A minibinder for a nuclear transport factor 2 family protein

The target is a nuclear transport factor 2 family protein from Actinomycetota.

Target sequence: MNPREGIERLLFDYCDGIDRGDFESTANLFGEAGLYGLVGSGAAEGAQQVLATFHASVRTYDGLPRTRHVVTNVVIDVHESQTSGTARSYITVLHQAPGCTLAPVVGGTYHDRVHLVDGQWQFAERRMIIELIGDMSTHLKTSPF

Starting binder sequence: MEEELEELDLYDVDESSKSANYDVRTYFKKDDGDDVAVVALRDKSDPDGDFEYIEVRNPPPVF

Co-folded model of the target and the binder:
Amino acid sequence: MNPREGIERLLFDYCDGIDRGDFESTANLFGEAGLYGLVGSGAAEGAQQVLATFHASVRTYDGLPRTRHVVTNVVIDVHESQTSGTARSYITVLHQAPGCTLAPVVGGTYHDRVHLVDGQWQFAERRMIIELIGDMSTHLKTSPF
Amino acid sequence: MEEELEELDLYDVDESSKSANYDVRTYFKKDDGDDVAVVALRDKSDPDGDFEYIEVRNPPPVF
């Protein structure tokens, strides 16, 4: 698997992991020291902190967040070493709470630094900018805004 | 840890027994002006084991 394909899989594994409610596997994509947060704010550092962040923030319904994370407009730059790179993408989160219609709840961008650790691509850093805001009250336990 | 929990309006997470690998409880408090989440995790493979507690200060939002 070439580095570009490995980085693409990492981006999709985050989306799939969150949507399956598998917060442990998703948090492990950050390794021991990967940073997770909004651009310009403090960050959770490392898989254990990221795991706790997911549980602290995401509402679930019988173990599922009832979301679809849709990543698009992906731009990947692989560094000359072939063991690190950056990715920039759009994120749209769809959500359907019980008894509700399907709705987009957020639109934004991911700004990622990625690296190869023991044969697996991981996030060194994922930073988010959230630009389009829907009603997130049934998706998140606390309002980020 | 239990002493810190008494300072907040606390609630358990609905999903605690449905996590693939963990029993999960989440508690919230204010501490010195910060928002603090305390997440208790116990591996389902060891249901008689102790909860491990993780404190996350000013957790970022999840998207």

Every structure and every effect on binding described here is a computer prediction, not a measurement.

The first candidate changes binder Thr26 to Trp and Leu41 to Ile. Thr26, on the second strand, rests against target Ala56, and Leu41, on the third, against target Leu51. Would you expect these replacements to destabilise the complex? Yes, it is predicted to be greatly destabilised. No reliable bound arrangement emerges. Tryptophan may be too large to fit between the binder's sheet and the target's helix, although the isoleucine could share the blame.

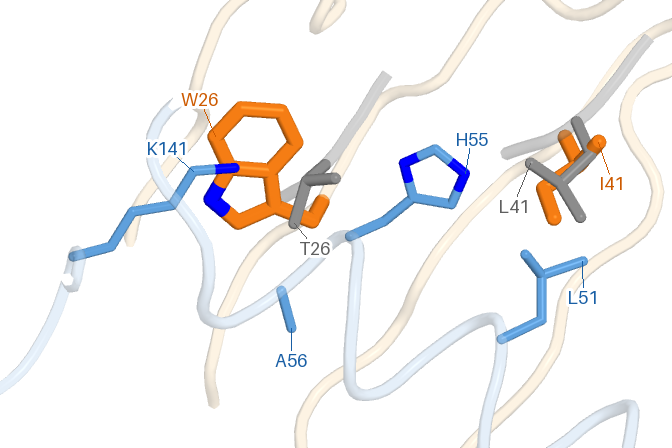
Binder Thr26 to Trp and Leu41 to Ile, with old side chains in gray, new ones in orange, and target Leu51, His55, Ala56 and Lys141 in blue. These views use one predicted model apiece and draw its polar contacts as dashes; the text follows the consensus of the predictions, so the two can differ.

Binder Glu6, in the helix, has no lasting contact with the target. The terminal Phe63 lies among target Val106, Met128, Ile130, Met136, Leu140, Pro144 and Phe145, its backbone hydrogen bonded to target Tyr14, Tyr36 and Tyr110. Is binding worse or better with Glu6 to Lys and Phe63 to Leu? Neither: predicted binding is about the same, and the starting design remains the current lead. Leucine keeps the backbone bonds, gives up target Met136, Leu140, Pro144 and Phe145, and picks up packing with Ile91 and Tyr110. One hydrophobic fit seems to substitute for another.

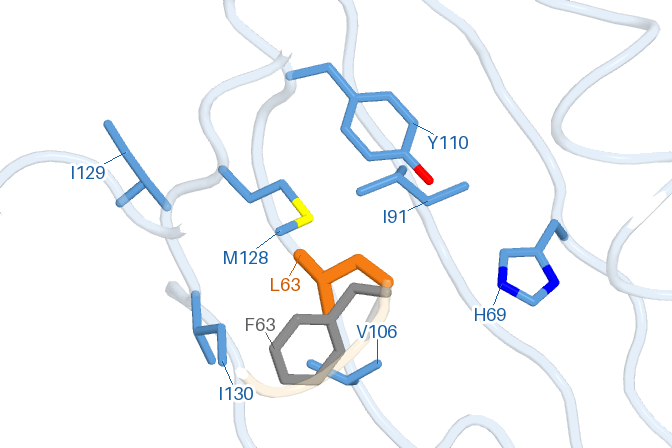
Binder Phe63 to Leu, shown with target Ile91, Val106, Tyr110, Met128 and Ile130.

Now pair Phe63 to Leu, in that same pocket, with Asp14 to Val, at a position on the binder's first strand that has no steady partner. Does this candidate bind more poorly than the current lead, as a colleague might suppose? No, it is predicted to bind more strongly, and both replacements are carried forward. Leu63 packs as in the previous candidate, while Val14 still has no steady contact. Elsewhere, the backbones of binder Ala20 and Asn21 gain hydrogen bonds to target Glu24. Valine suits strands and may help position the following loop, but neither replacement is tested alone.

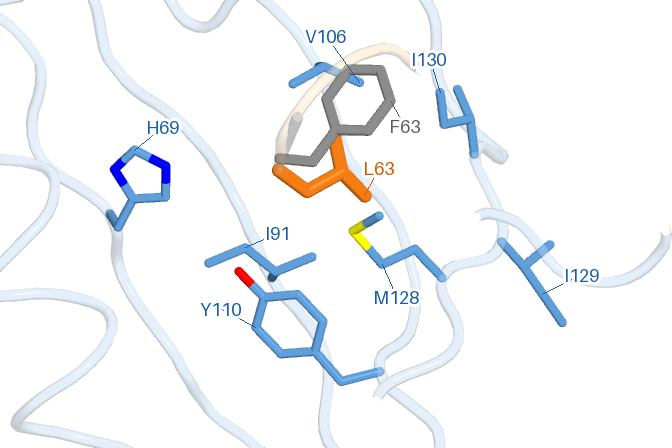
Binder Phe63 to Leu amid target His69, Ile91, Val106, Tyr110, Met128 and Ile130.

In that binder loop, Ala20 now bonds through its backbone to target Glu24. Does Ala20 to Leu strengthen binding? No, modelled binding gets weaker. Leucine only grazes Glu24, and the hydrogen bond is gone. The larger side chain probably disturbs the loop's approach without finding a hydrophobic partner in return.

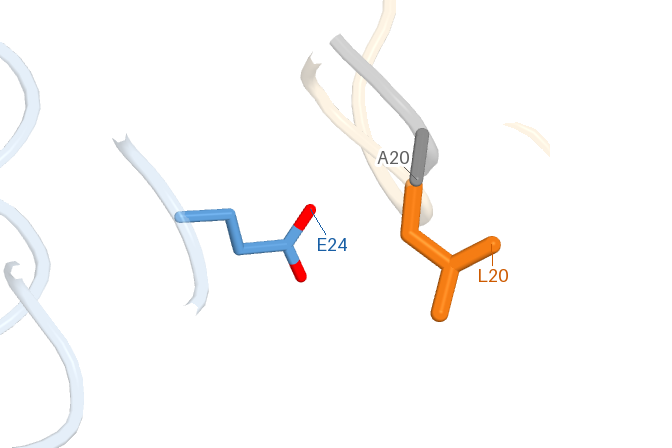
Binder Ala20 to Leu, shown with target Glu24.

Binder Phe28, on the second strand, leans against target Lys141. Can you explain what Phe28 to Tyr does to binding? It leaves computed binding essentially unchanged, so the current lead stands. Tyrosine keeps the Lys141 contact and adds a hydrogen bond to the backbone of target Ala56. In this setting, the bond may only repay the cost of taking the hydroxyl out of water.

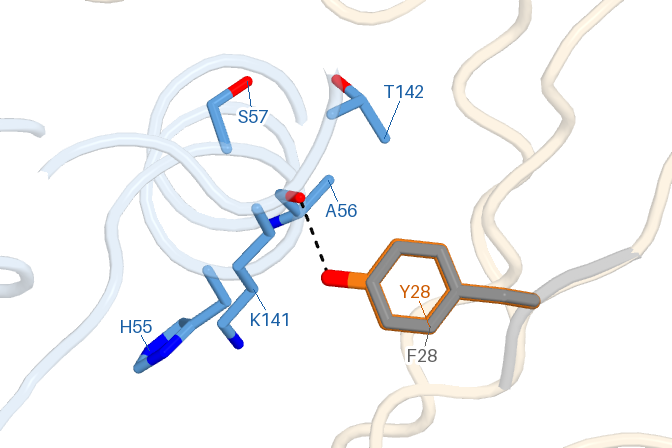
Binder Phe28 to Tyr, with target His55, Ala56, Ser57, Lys141 and Thr142.

Binder Thr26 now just brushes target His55 and Ala56, while binder Ala37, on the third strand, sits against Ala56. Were the binder to carry Thr26 to Gly and Ala37 to Tyr, how would it fare against the current lead? It is expected to fare worse. Gly26 makes no steady contact, and Tyr37 reaches target Ala56 and Lys141, but binder Phe28 loses Lys141 and binder Glu52 loses its hydrogen bond to target Gln48. Tyrosine may displace its neighbour, or glycine may loosen the strand.

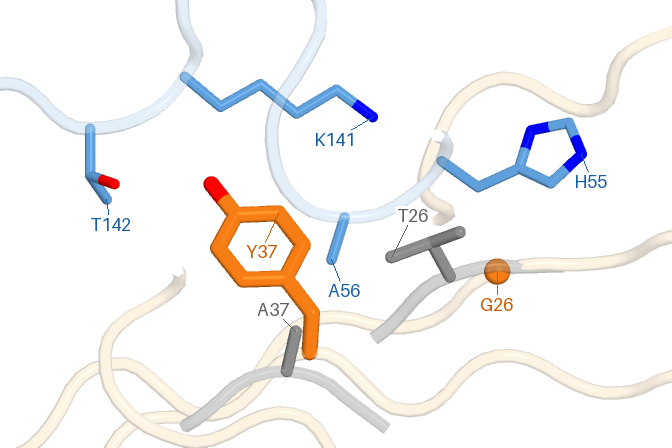
Binder Ala37 to Tyr and Thr26 to Gly, with target His55, Ala56, Lys141 and Thr142.

Binder Val39, also on the third strand, nestles against target Ala52 and His55. Would you expect Val39 to Tyr to destabilise the complex? Yes, the predicted loss of stability is large. The binder can no longer be placed on the target with confidence. The likely reason is size: sheet and helix meet closely here, leaving room for valine but not for an aromatic ring.

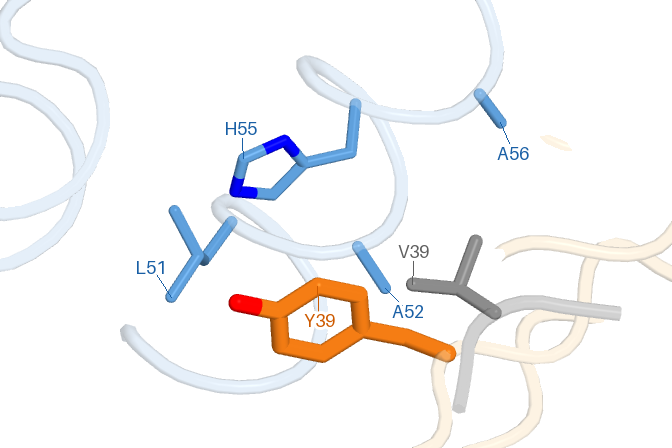
Binder Val39 to Tyr, with target Leu51, Ala52, His55 and Ala56.

In the binder's loops, Leu10 has no steady target contact and Ser19 hydrogen bonds to target Glu24. Is binding worse or better with Leu10 to Ile and Ser19 to Gln? Better, by prediction, and this candidate becomes the current lead. Gln19 hydrogen bonds to the backbone of target Gly21, Phe23 and Glu24 and lies against Phe23, Glu24 and His55. Binder Tyr22 gains a backbone bond to Glu24 as Ala20 loses its own. Since Ile10 remains unengaged, glutamine's longer reach and its amide, both donor and acceptor, are the likelier explanation, though the two replacements are not separated.

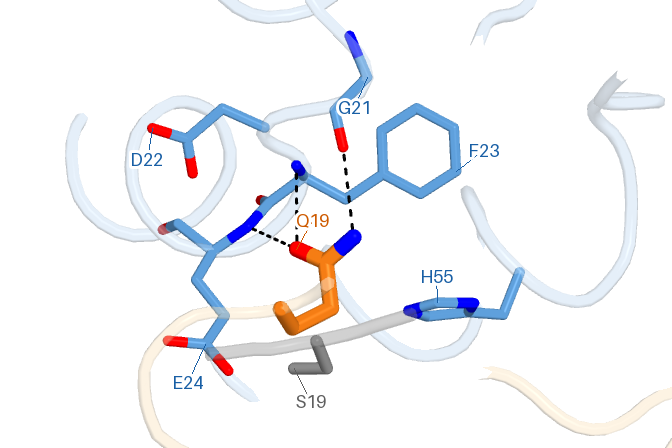
Binder Ser19 to Gln, with target Gly21, Asp22, Phe23, Glu24 and His55.

In this new lead, binder Phe28 touches both Ala56 and Lys141 of the target. Suppose a colleague thinks Phe28 to Tyr would now bind more poorly: do you agree? The prediction is that it binds more strongly, and Tyr28 is carried forward. It keeps the ring's packing and hydrogen bonds to target Lys141 and the backbone of His55 and Ala56. The same replacement made little difference earlier, so the intervening changes may have seated the ring where its hydroxyl is better satisfied. A replacement's value can depend on the rest of the design.

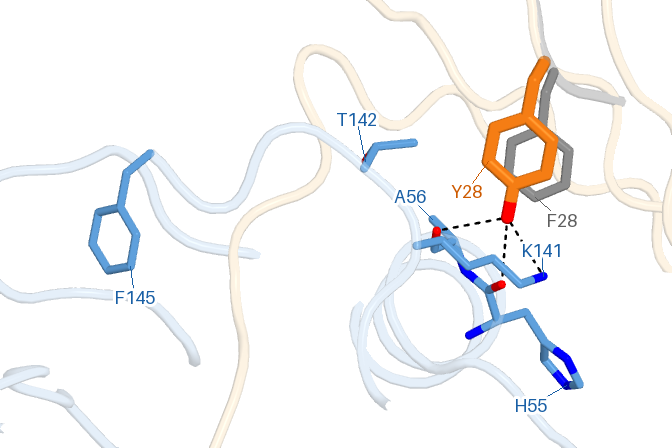
Binder Phe28 to Tyr, with target His55, Ala56, Lys141, Thr142 and Phe145.

Binder Ser16, on the first strand, has no steady partner. Pro60, in the binder's tail, touches target Thr53 and bonds through its backbone to target Ser57. Do Ser16 to Asp and Pro60 to Leu strengthen binding? No, predicted binding gets weaker. Yet Asp16 now touches target His55, Leu60 adds target Tyr36, and binder Val62 gains target Phe54 and Val58. These contacts do not explain the decline; losing proline's rigidity is one possibility.

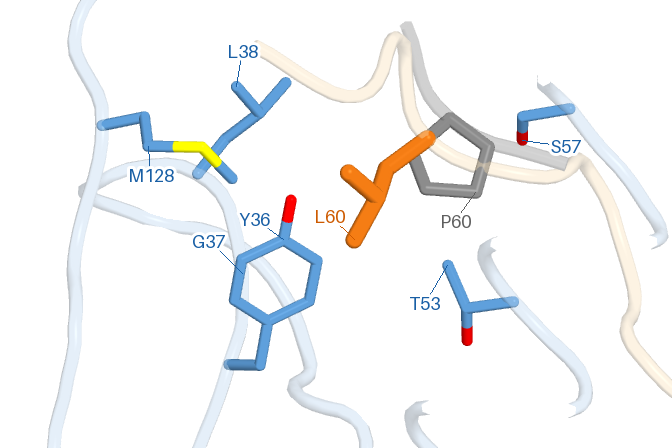
Binder Pro60 to Leu, with target Tyr36, Leu38, Thr53 and Ser57.

Binder Val24, on the second strand, rests on target His55. What does Val24 to Arg do to binding? It severely impairs modelled binding. Arginine hydrogen bonds to target His55 and Thr60 but brings its positive charge close to target Lys141. The binder shifts, its Lys18 loses a salt bridge to target Asp62, and its Gln19 lets go of the backbone of target Gly21 and Phe23. Bulk and repulsion probably cost more than the new bonds supply.

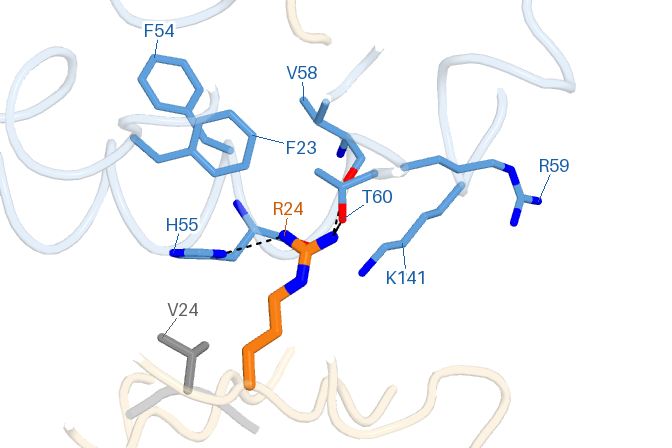
Binder Val24 to Arg, with target Phe23, His55, Thr60 and Lys141.

Binder Tyr22, on the second strand, touches target Glu24 and Leu51, bonds through its backbone to Glu24, and hydrogen bonds to target Gln48. Binder Pro60 still meets target Thr53 and Ser57. Were the binder to carry Tyr22 to Phe and Pro60 to Leu, how would it fare? Far worse than the current lead, according to the prediction. Phe22 keeps everything except the Gln48 bond. Leu60 again reaches target Tyr36, while binder Leu63 loses its backbone bond to that residue. The missing hydroxyl plausibly adds to a cost in the tail, but its effect is not isolated.

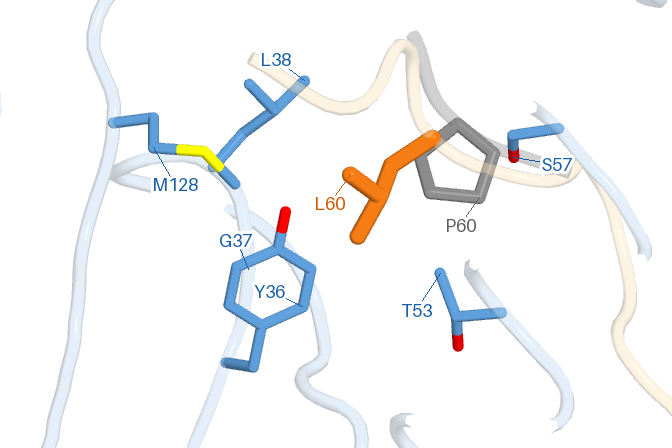
Binder Pro60 to Leu, with target Tyr36, Gly37, Thr53, Ser57 and Met128.

Binder Ala37 in the sheet and Pro59 in the tail both sit against target Ala56. Would you expect Ala37 to Phe and Pro59 to Gln to destabilise the complex? Yes, the computed complex is much less stable. Phe37 extends to target Lys141 and Thr142, while Gln59 only skims target Thr53 and Ser57. Despite some new contacts elsewhere, binder Lys18 loses its salt bridge, Tyr22 its backbone bond to target Glu24, and Tyr28 its bond to target His55. Both candidates with a ring at position 37 disturb binder residue 28, which suggests crowding, though each carries a second replacement.

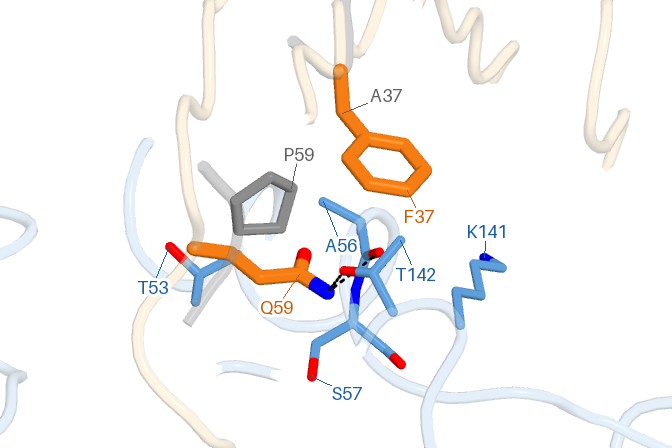
Binder Pro59 to Gln and Ala37 to Phe, with target Thr53, Ala56, Ser57, Lys141 and Thr142.

Binder Val14 lightly brushes target Lys141, while Gln19 grips the backbone of target Gly21, Phe23 and Glu24 and touches His55. Is binding worse or better with Val14 to Met and Gln19 to Lys? It is predicted to be much worse. Met14 has no steady contact, Lys19 scarcely reaches target Asp22, and the binder shifts, shedding contacts at its Tyr22 and Tyr28. Losing the glutamine is the likelier cause: lysine cannot accept hydrogen bonds as an amide does, however inviting the nearby acidic residues look.

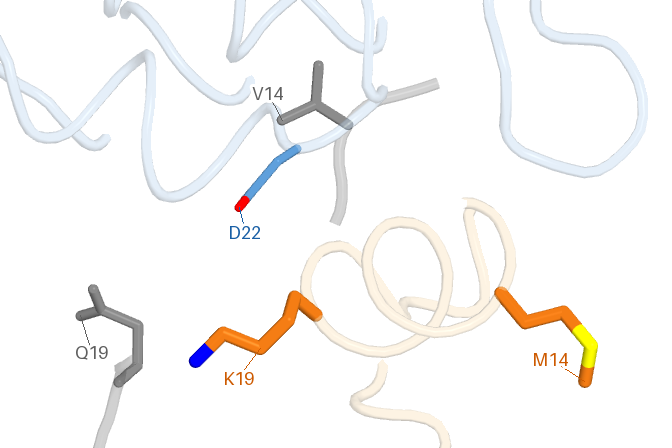
Binder Gln19 to Lys and Val14 to Met, with target Asp22 and the previous binder superimposed on the new pose.

Binder Tyr28 bonds to target His55, Ala56 and Lys141, whereas binder Asp35, on the third strand, has no steady contact. Would you side with a colleague who expects poorer binding from Tyr28 to Trp and Asp35 to Asn? The prediction does, and by a wide margin. Trp28 makes only glancing contact with target Ala56, Asn35 stays unengaged, and binder Lys18 loses its salt bridge. Tryptophan, larger and lacking the hydroxyl, probably cannot fill tyrosine's place, although Asn35 may contribute.

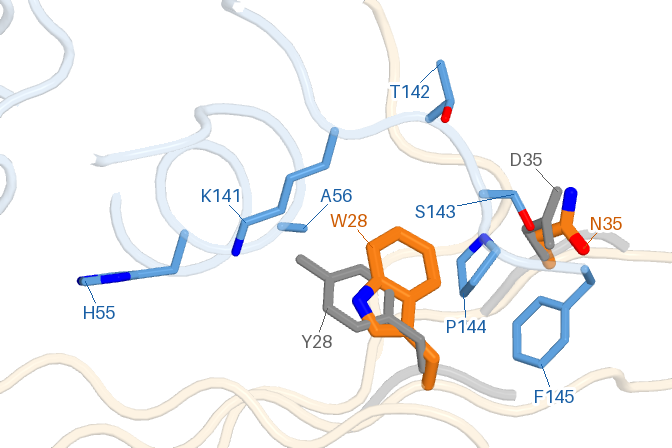
Binder Tyr28 to Trp and Asp35 to Asn, with target His55, Ala56, Lys141 and Thr142.

Return to binder Pro60, lying against target Thr53 and bonded to target Ser57. Does Pro60 to Leu on its own strengthen binding? No, computed binding gets weaker. Leucine keeps those contacts and adds target Tyr36, but binder Leu63 loses its backbone bond to Tyr36 and binder Val39 loses target His55. Every candidate with Leu60 falls behind, consistent with proline holding the tail in a useful shape. The steeper fall when Tyr22 to Phe is added now suggests that the Tyr22 hydroxyl matters too.

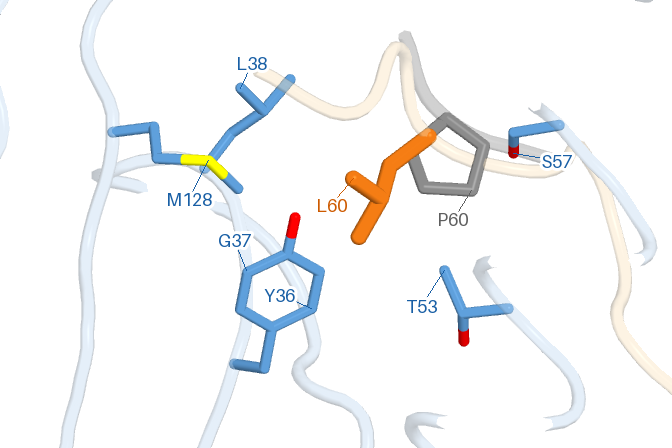
Binder Pro60 to Leu, with target Tyr36, Gly37, Leu38, Thr53 and Ser57.

The best design overall carries Leu10 to Ile, Asp14 to Val, Ser19 to Gln, Phe28 to Tyr and Phe63 to Leu. It is predicted to bind far better than the starting design, and its interface is modelled with confidence.

Final binder sequence: MEEELEELDIYDVVESSKQANYDVRTYYKKDDGDDVAVVALRDKSDPDGDFEYIEVRNPPPVL

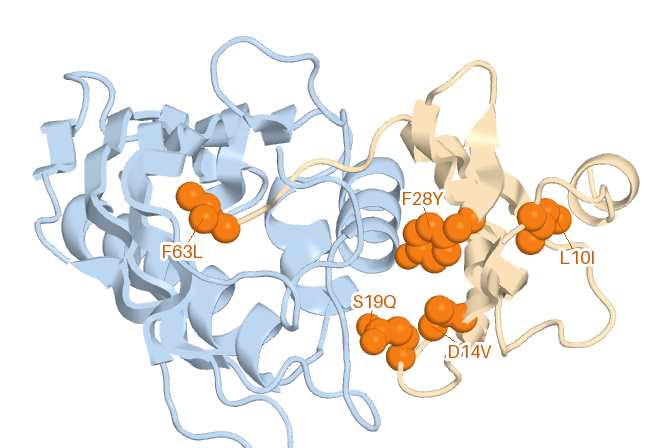
The whole final complex, with the target in pale blue, the binder in pale orange, and side chains that differ from the start as orange spheres.

What, then, does this target want from a binder? The predictions favor well-placed polar groups: Gln19 against the backbone of target Gly21, Phe23 and Glu24, Tyr28 linking target His55 and Ala56 with Lys141, Tyr22 reaching target Gln48, and Lys18 paired with target Asp62. Against the target helix from Leu51 to Ala56, they favor a low, nonpolar surface made of binder Val24, Ala37, Val39, Leu41, Ile54 and Val56. In the binder's tail, they favor proline at 60 and a hydrophobic residue at 63, leucine or phenylalanine, tucked among target Val106, Met128 and Ile130 with its backbone bonded to the target's tyrosines.

They disfavor an aromatic ring at binder position 39, arginine at 24 near target Lys141, and leucine at 20 or 60. Less certainly, because the replacements come in pairs, they disfavor large rings at 26 and 37, lysine at 19 and tryptophan at 28. Throughout, added contacts tend to help predicted binding only when the binder keeps its shape and its seat on the target.